The binder covers a sheet of strands on a fibronectin-binding protein from Hyphomicrobiales, along with the neighbouring loops and a largely nonpolar helix near the start of the target chain. It is a 79-residue minibinder that meets this surface with two helices.

Target sequence: MKTPVAATLAVMMTCGLAIADPTGTYDVEGMNPDNGRTYHGTVTVRRTGQTYSVVWDIAGSRYIGTGLGATIAGGQYTVGPASADNTTLSIGYVSGRTFGQAFYIQQPDGSWSGIWTYGGSKLVSTEEWYPR

Starting binder: NDKEKEIKQIKQFIQIFKKMRKIVKEQKEKYKELVKNPDGLSEEELEEAKQLVKSSQVSIDSNSFMIDLLKEELKEAES

The predicted pose of the binder on its target:
């Protein structure tokens, strides 16, 4: 059974309604795709010009990413410089030799739901961000 | 017409990721210039700028990867 990428993206992007600015610090809960175990940590999102700096602290490891935001409103997806009304984040990240990509969509309650993968993996896992 | 809607949607997402990639490329160049000319930066700020050059490149590559996947889906949808 194969899930088309475009269909997955479309479902994720039709749910956006901006509740709060993406910037801030969140509690993180995610799933390790290699062993199925949950992990916890924090993530801090800060605006850095046209993009965002996204820094995770998970199990003593620090990950740093560059994120680009977009806004879903009225069924329209608008891409541009970082903005307080952004409802999605597309992120490339690194930590030492580890690198990967992630994509998050803001939920009605102000939390963020995302998917991520890392270099060399064909697995995709999930991660949730909860406002503090 | 479900297929036509799918094709249109795939094309729209390809354009979205191309635009994102362009914006990140522009921002990466600003980080590179900051690394070359770090006047006024603390050691921590300079190290962060260096890491942001790397993470920006990962973000660019991520957008390229998504574009490639969507182009494969487009080929399948059009066949």
């Amino acid at each position: 059974m194969k899930t088309p990428v475009a269909a997955t993206l479309a479902v994720m992007m039709t749910c956006g309604l901006a509740i709060a600015d993406p910037t801030g610090t969140y509690d993180v809960e995610g799933m390790n795709p290699d062993n199925g175990r949950t992990y916890h940590g924090t993530v801090t999102v800060r605006r850095t010009g046209q993009t965002y700096s996204v820094v995770w602290d998970i199990a003593g490891s620090r990950y740093i990413g560059t994120g680009l935001g977009a806004t879903i409103a009225g069924g329209q997806y608008t891409v541009g410089p970082a903005s307080a009304d952004n409802t999605t984040l597309s992120i490339g990240y690194v930590s030492g030799r580890t690198f990967g990509q992630a994509f998050y969509i803001q939920q009605p309650d102000g939390s963020w739901s995302g998917i991520w993968t890392y270099g060399g993996s064909k697995l995709v896992s999930t991660e949730e961000w909860y406002p503090r | 017409n479900d297929k036509e809607k799918e094709i249109k949607q795939i094309k729209q997402f390809i354009q979205i990721f191309k635009k994102m990639r362009k914006i990140v490329k522009e921002q990466k160049e600003k980080y590179k210039e900051l690394v070359k000319n770090p006047d006024g930066l603390s050691e921590e700020e300079l190290e962060e700028a260096k890491q942001l050059v790397k993470s920006s490149q990962v973000s660019i590559d991520s957008n390229s990867f998504m574009i490639d996947l969507l182009k494969e889906e487009l080929k399948e949808a059009e066949s």

Every structure and every effect on binding here is computed rather than measured. Mutations are always in the binder, and each candidate is built from and compared with the best design so far, the incumbent.

Q: F13, in the first helix, rests on target A6, L9, A10 and M13, while Q51, in the second, rests on target I64. Is F13L with Q51N harmful or helpful?

A: Harmful, the prediction suggests, and no reliable pose emerges. Both side chains shrink and may fall short of their partners, but neither can be blamed separately.

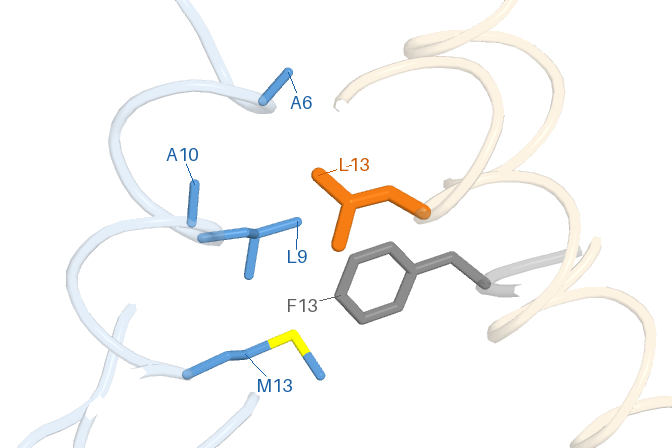
F13L beside target A6, L9, A10 and M13, with the old side chain gray, the new one orange and target residues blue. Dashes in these pictures mark polar contacts in a single prediction; the discussion ignores those that don't recur across predictions.

Q: Binder K19 lies against target V79, and binder E48 forms a salt bridge with target R46. What's the likely effect of K19Q with E48A?

A: Likely a loss in predicted binding, with the binder's placement uncertain. Alanine cannot pair with arginine, which is a plausible cost, though K19Q may contribute.

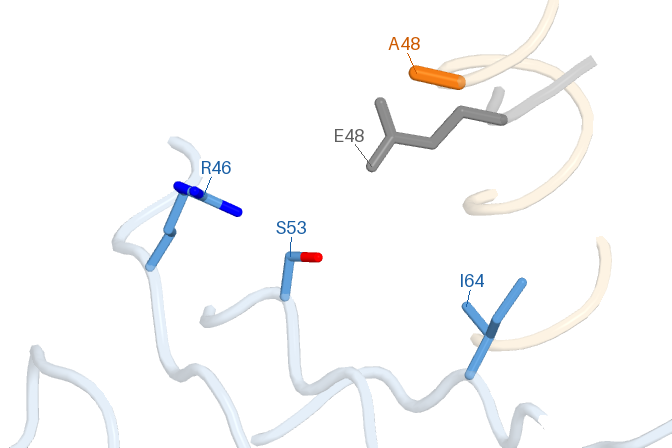
E48A with target R46, S53 and I64.

Q: Binder E26 only grazes target Q50. Does the E26L candidate retain less affinity than the incumbent?

A: Yes, it is predicted to retain less, and it finds no dependable pose. Leucine may suit this polar neighbour poorly, but so faint a contact explains little.

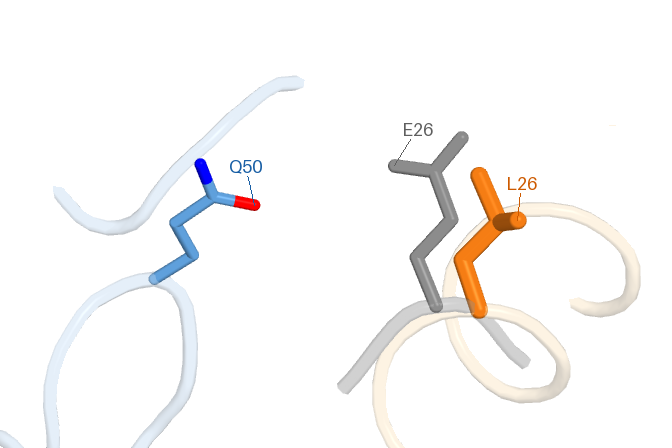
E26L with target Q50.

Q: Binder I23 sits against target Q50, L68 and G80, whereas binder N63 has no consistent partner. Would you expect I23N with N63D to improve on the incumbent?

A: No, it is a predicted step backward, without a trustworthy pose. Losing nonpolar packing at 23 could be responsible, as could adding a charge at 63.

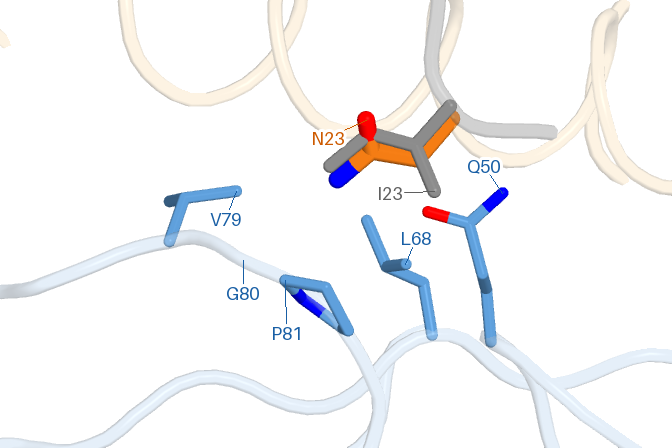
I23N laid onto the incumbent's pose, near target Q50, L68 and G80.

Q: Binder Q51 touches target I64, and binder V58 covers target G92 and F99. Is Q51H with V58N an upgrade?

A: No, a computed downgrade, and the complex is poorly defined. A polar amide probably fits the target's phenylalanine less well than valine does, although the histidine may share the blame.

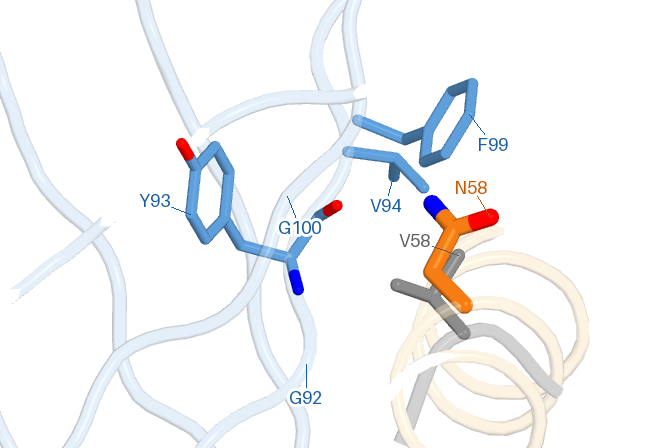
V58N laid onto the incumbent's pose, near target G92, V94 and F99.

Q: Binder L52 leans on target I64. Would you label L52I a gain, a loss or neutral for binding?

A: A predicted loss, with no settled pose. Isoleucine matches leucine in size but branches closer to the backbone, so shape or helix preference may matter here.

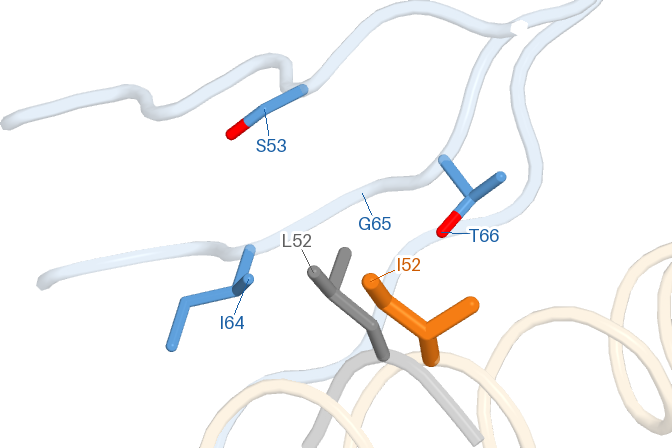
L52I with target S53, I64, G65 and T66.

Q: Binder E73 meets target P4 and V5 and hydrogen-bonds to the backbone of target V5 and A6. Is E73D harmful or helpful?

A: Apparently harmful in the model, which cannot place the binder reliably. The exposed backbone amides at the start of a helix welcome a carboxylate, and aspartate may be too short to reach them.

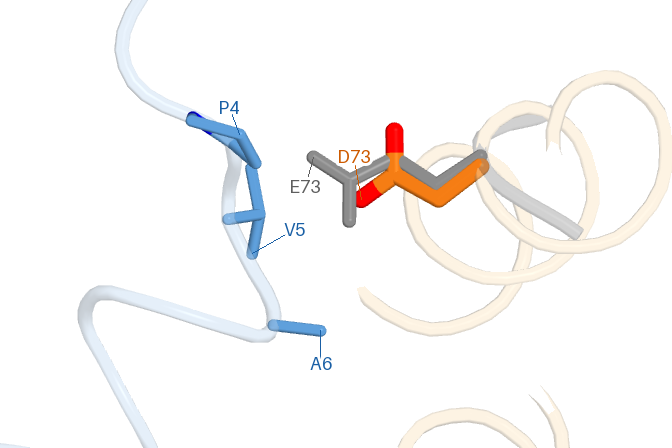
E73D laid onto the incumbent's pose, near target P4, V5 and A6.

Q: Binder N63, in the second helix, makes no lasting contact with the target. What's the likely effect of N63Q?

A: Likely a large gain in predicted binding, and this candidate becomes the incumbent. Q63 itself only brushes target L68. Elsewhere, binder S59 gains hydrogen bonds to the backbone of target T66 and G92, binder E48 reaches target I64, and binder I16 leaves target V79. The longer side chain may help the helix settle onto the sheet.

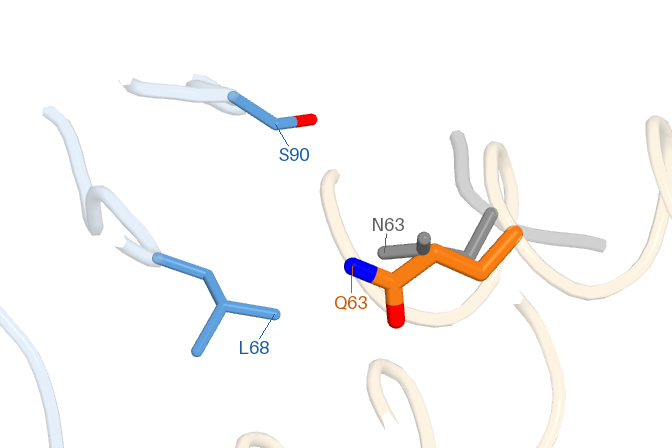
N63Q with target L68 and S90.

Q: Binder Q51 now hydrogen-bonds to target R62 and touches I64, while binder S59 bonds to the backbone of target T66 and G92. Does Q51E with S59N retain less affinity than the incumbent?

A: Yes, far less, by prediction. E51 keeps target I64 but loses the bond to R62. N59 bonds to the backbone of target T66 and S90, merely resting on G92, and binder M66 loses target L9. The helix may have shifted, through either mutation.

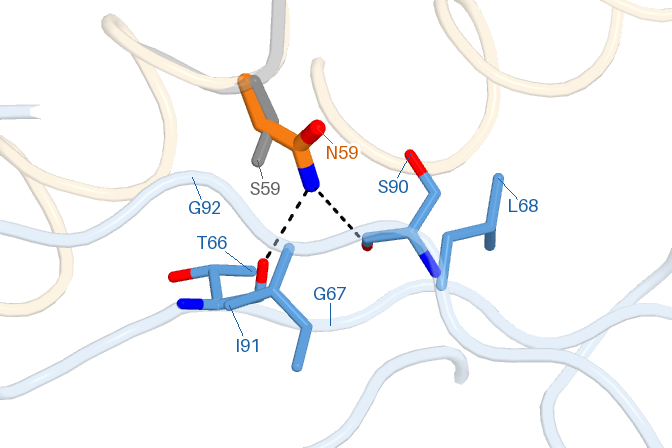
S59N with target T66, S90 and G92.

Q: S59A removes the hydroxyl that bridges the backbone of target T66 and G92. Is it predicted to be an improvement?

A: No, it is a long step backward in the model, leaving no credible pose. The missing hydrogen bonds may matter in this particular sequence.

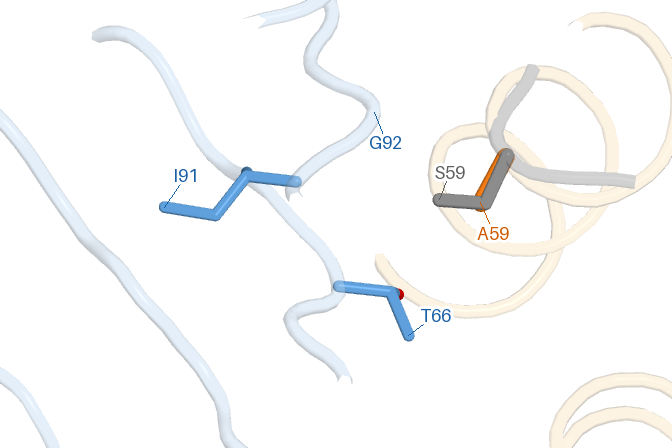
S59A with target T66, I91 and G92.

Q: Binder Q9 skims target A6, A7 and A10, and binder E73 caps that same target helix at V5 and A6. Is Q9E with E73D an upgrade?

A: No, a steep predicted downgrade, with the docking unresolved. E73D fares badly alone in the starting design, so its shorter reach is a suspect, though Q9E is not cleared.

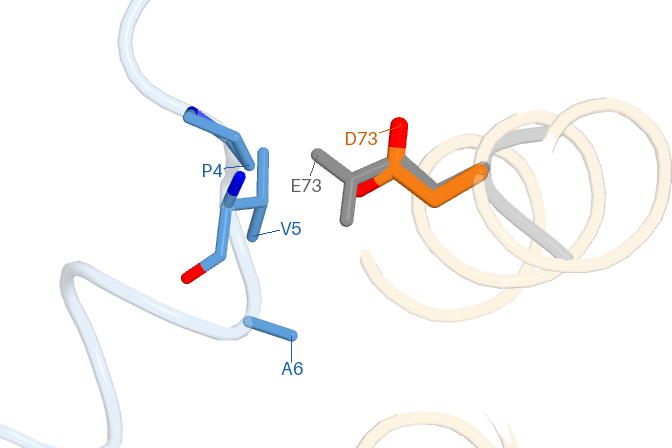
E73D superimposed on the incumbent's pose, with target P4, V5 and A6.

Q: Q9M replaces that glutamine at the fringe of target A6, A7 and A10. Is it a gain, a loss or neutral?

A: Neutral, as computed, so the incumbent stays. M9 settles against target A6, while binder L70 loses target L9, and the two changes may offset each other.

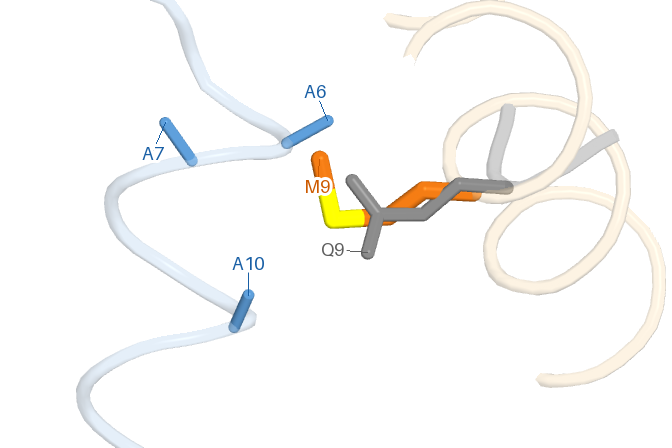
Q9M with target A6, A7 and A10.

Q: Binder S56 nestles against target T66, hydrogen-bonding to it through both backbone and side chain. Is S56L harmful or helpful?

A: Very harmful, according to the prediction, which yields no convincing pose. Leucine is probably too bulky for a spot where the helix runs so close to the strand.

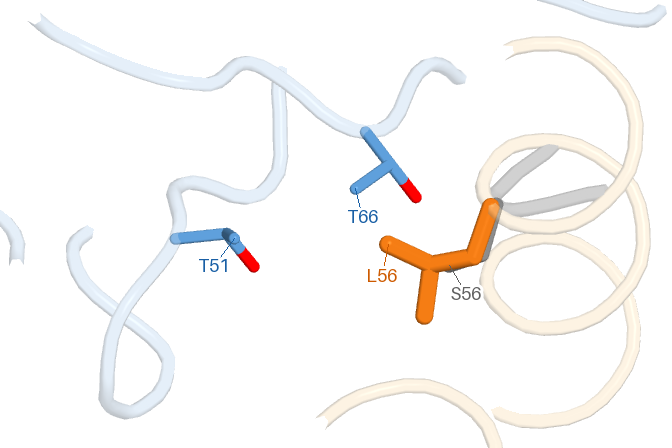
S56L laid onto the incumbent's pose, near target T51 and T66.

Q: Binder I10 lightly touches target A6, and binder S56 holds target T66. What's the likely effect of I10A with S56N?

A: Likely a large loss in modelled binding, again without a clear pose. Crowding at 56 would fit the leucine result, but trimming I10 could also hurt.

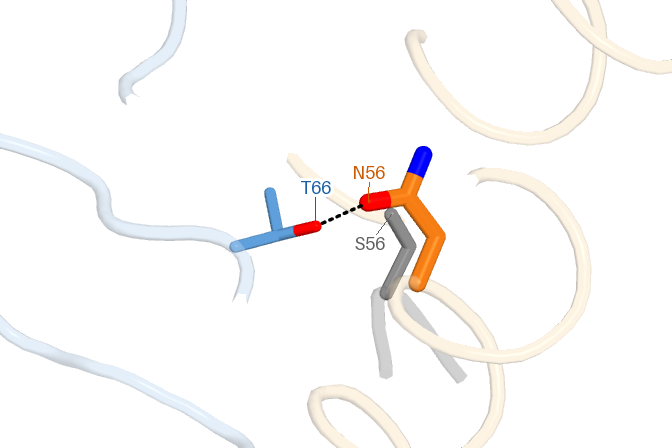
S56N with target T66.

Q: Binder A49 has no regular target contact, and binder S59 bonds to the backbone of target T66 and G92. Does A49V with S59A retain less affinity than the incumbent?

A: No, it is predicted to hold far more, and both mutations join N63Q in the incumbent. V49 still has no steady partner, and A59 only grazes target T66 and G92. Binder E48 gains a salt bridge with target R62 and loses a hydrogen bond to target S53, while binder I10 now presses on target A6.

Since S59A alone fares so poorly, A49V makes the difference in this pairing. Its contacts do not explain why; it may adjust the binder's own packing.

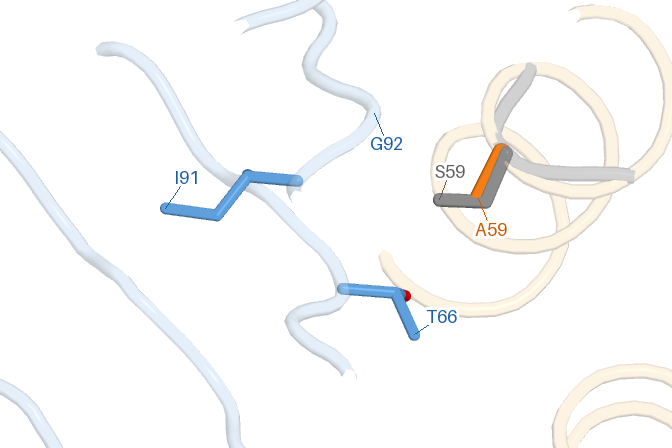
S59A beside target T66, I91 and G92.

Q: Binder S56 bonds to target T66, and binder L69 lies on target V5. Would you expect S56A with L69I to be an improvement?

A: No, the prediction is roughly equal, and neither mutation is kept. A56 preserves the packing and backbone hydrogen bond with target T66, and I69 stays on target V5. Binder Q51 picks up target V94, while binder I10 and E48 lose target A6 and I64, respectively. Small size seems to matter more at 56 than the hydroxyl does.

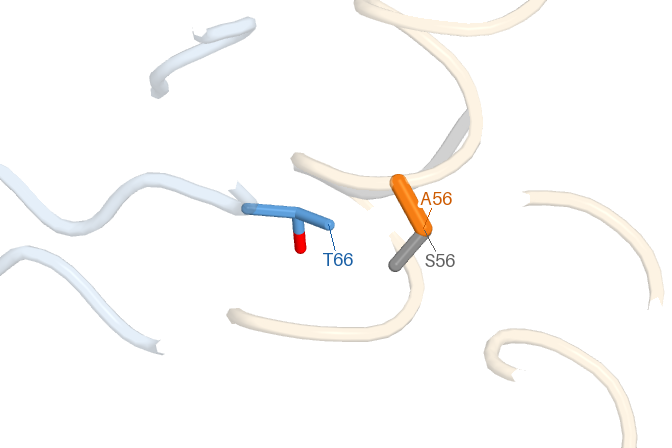
S56A with target T66.

Q: Binder Q63 just reaches target L68. Is Q63N, a return to the starting residue, an upgrade?

A: No, a predicted downgrade. N63 has no stable contact, and binder I10 slips off target A6. Glutamine wins in both backgrounds, perhaps through its reach, though its slight contact hardly accounts for the effect.

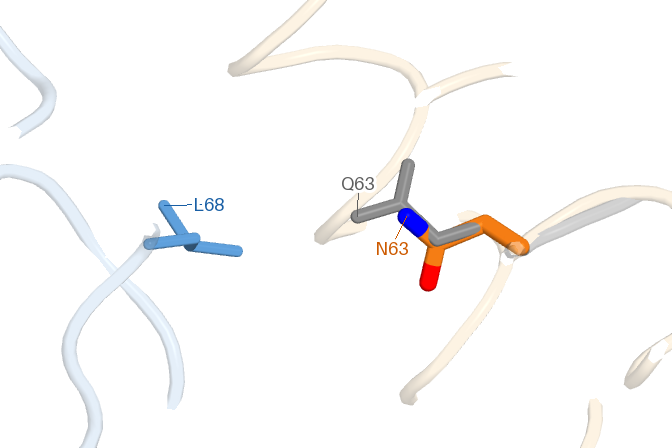
Q63N with target L68.

Q: Binder F13 covers target A6, L9, A10 and M13, and binder S62 hydrogen-bonds to target Q101. Is F13K with S62L a gain, a loss or neutral?

A: A computed loss. L62 rests on target Q101, but K13 keeps no steady contact. Binder I10, F17 and E48 also lose their packing with target A6, L9 and I64, respectively. A charge facing the nonpolar helix is the likelier culprit, although the pair leaves that unproven.

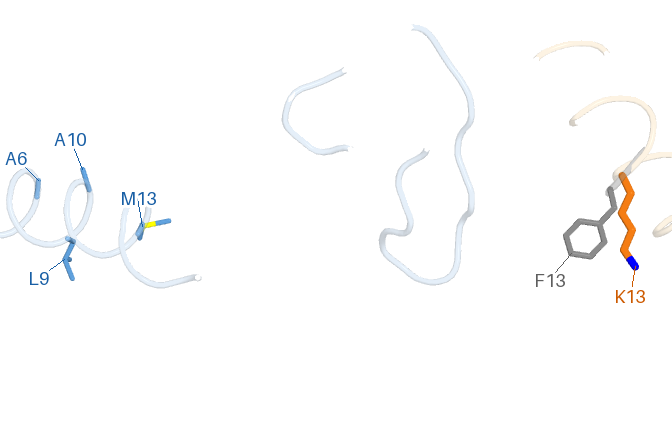
F13K with target A6, L9, A10 and M13.

Q: S62Y puts an aromatic ring in place of the serine that bonds to target Q101. Is it harmful or helpful?

A: Helpful, the prediction suggests, and the mutation is kept. Y62 lies against target Q101, and the ring's broad surface may more than repay the lost hydrogen bond.

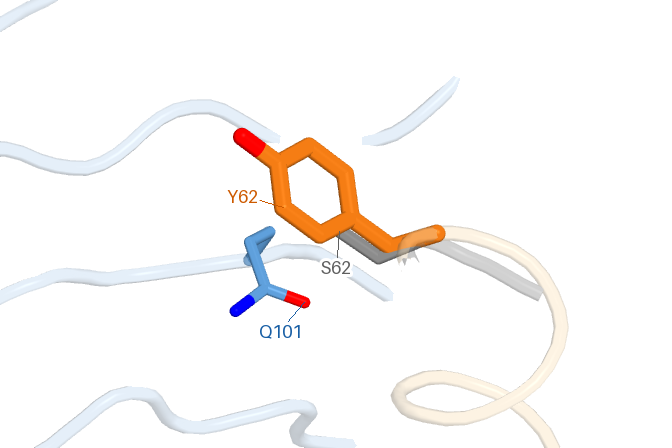
S62Y with target Q101.

The best design overall carries A49V, S59A, S62Y and N63Q. It is predicted to bind far better than the start, with a confidently modelled interface.

Final binder: NDKEKEIKQIKQFIQIFKKMRKIVKEQKEKYKELVKNPDGLSEEELEEVKQLVKSSQVAIDYQSFMIDLLKEELKEAES

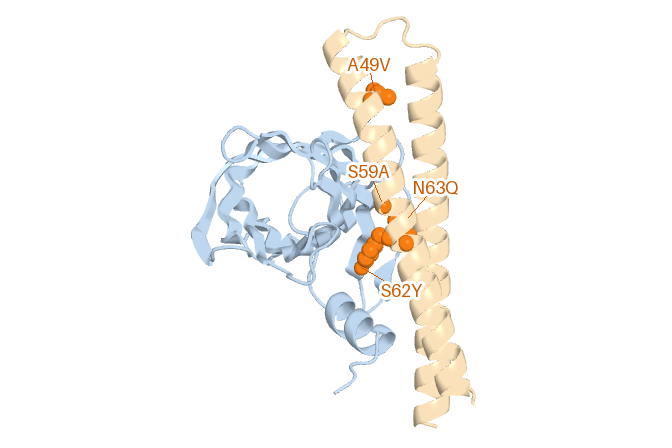
The final complex, with the target pale blue, the binder pale orange and the side chains that differ from the start as orange spheres.

So what does this target want? Along its helix, the predictions favor nonpolar cover from binder F13, supported by I10, F17, M66 and L70, with a glutamate at 73 to reach the exposed backbone. Around target L68, Y77 and V79, the favored design keeps the hydrophobic binder residues I16, M20, I23 and V24.

On the sheet, the predictions favor binder E48 paired with target R46 and R62, leucine at 52 against target I64, and valine at 58 against target F99. Small binder residues at 55 and 56 sit close to target T66. Tyrosine at 62 and glutamine at 63 each improve predicted binding, whereas alanine at 59 is favored only alongside valine at 49.

The predictions argue against bulk at binder position 56, shorter side chains at 63 or 73, isoleucine at 52 and leucine at 26. Less certainly, since those mutations come in pairs, they also discourage removing the charge at 48 or putting polar residues at 13, 23 and 58.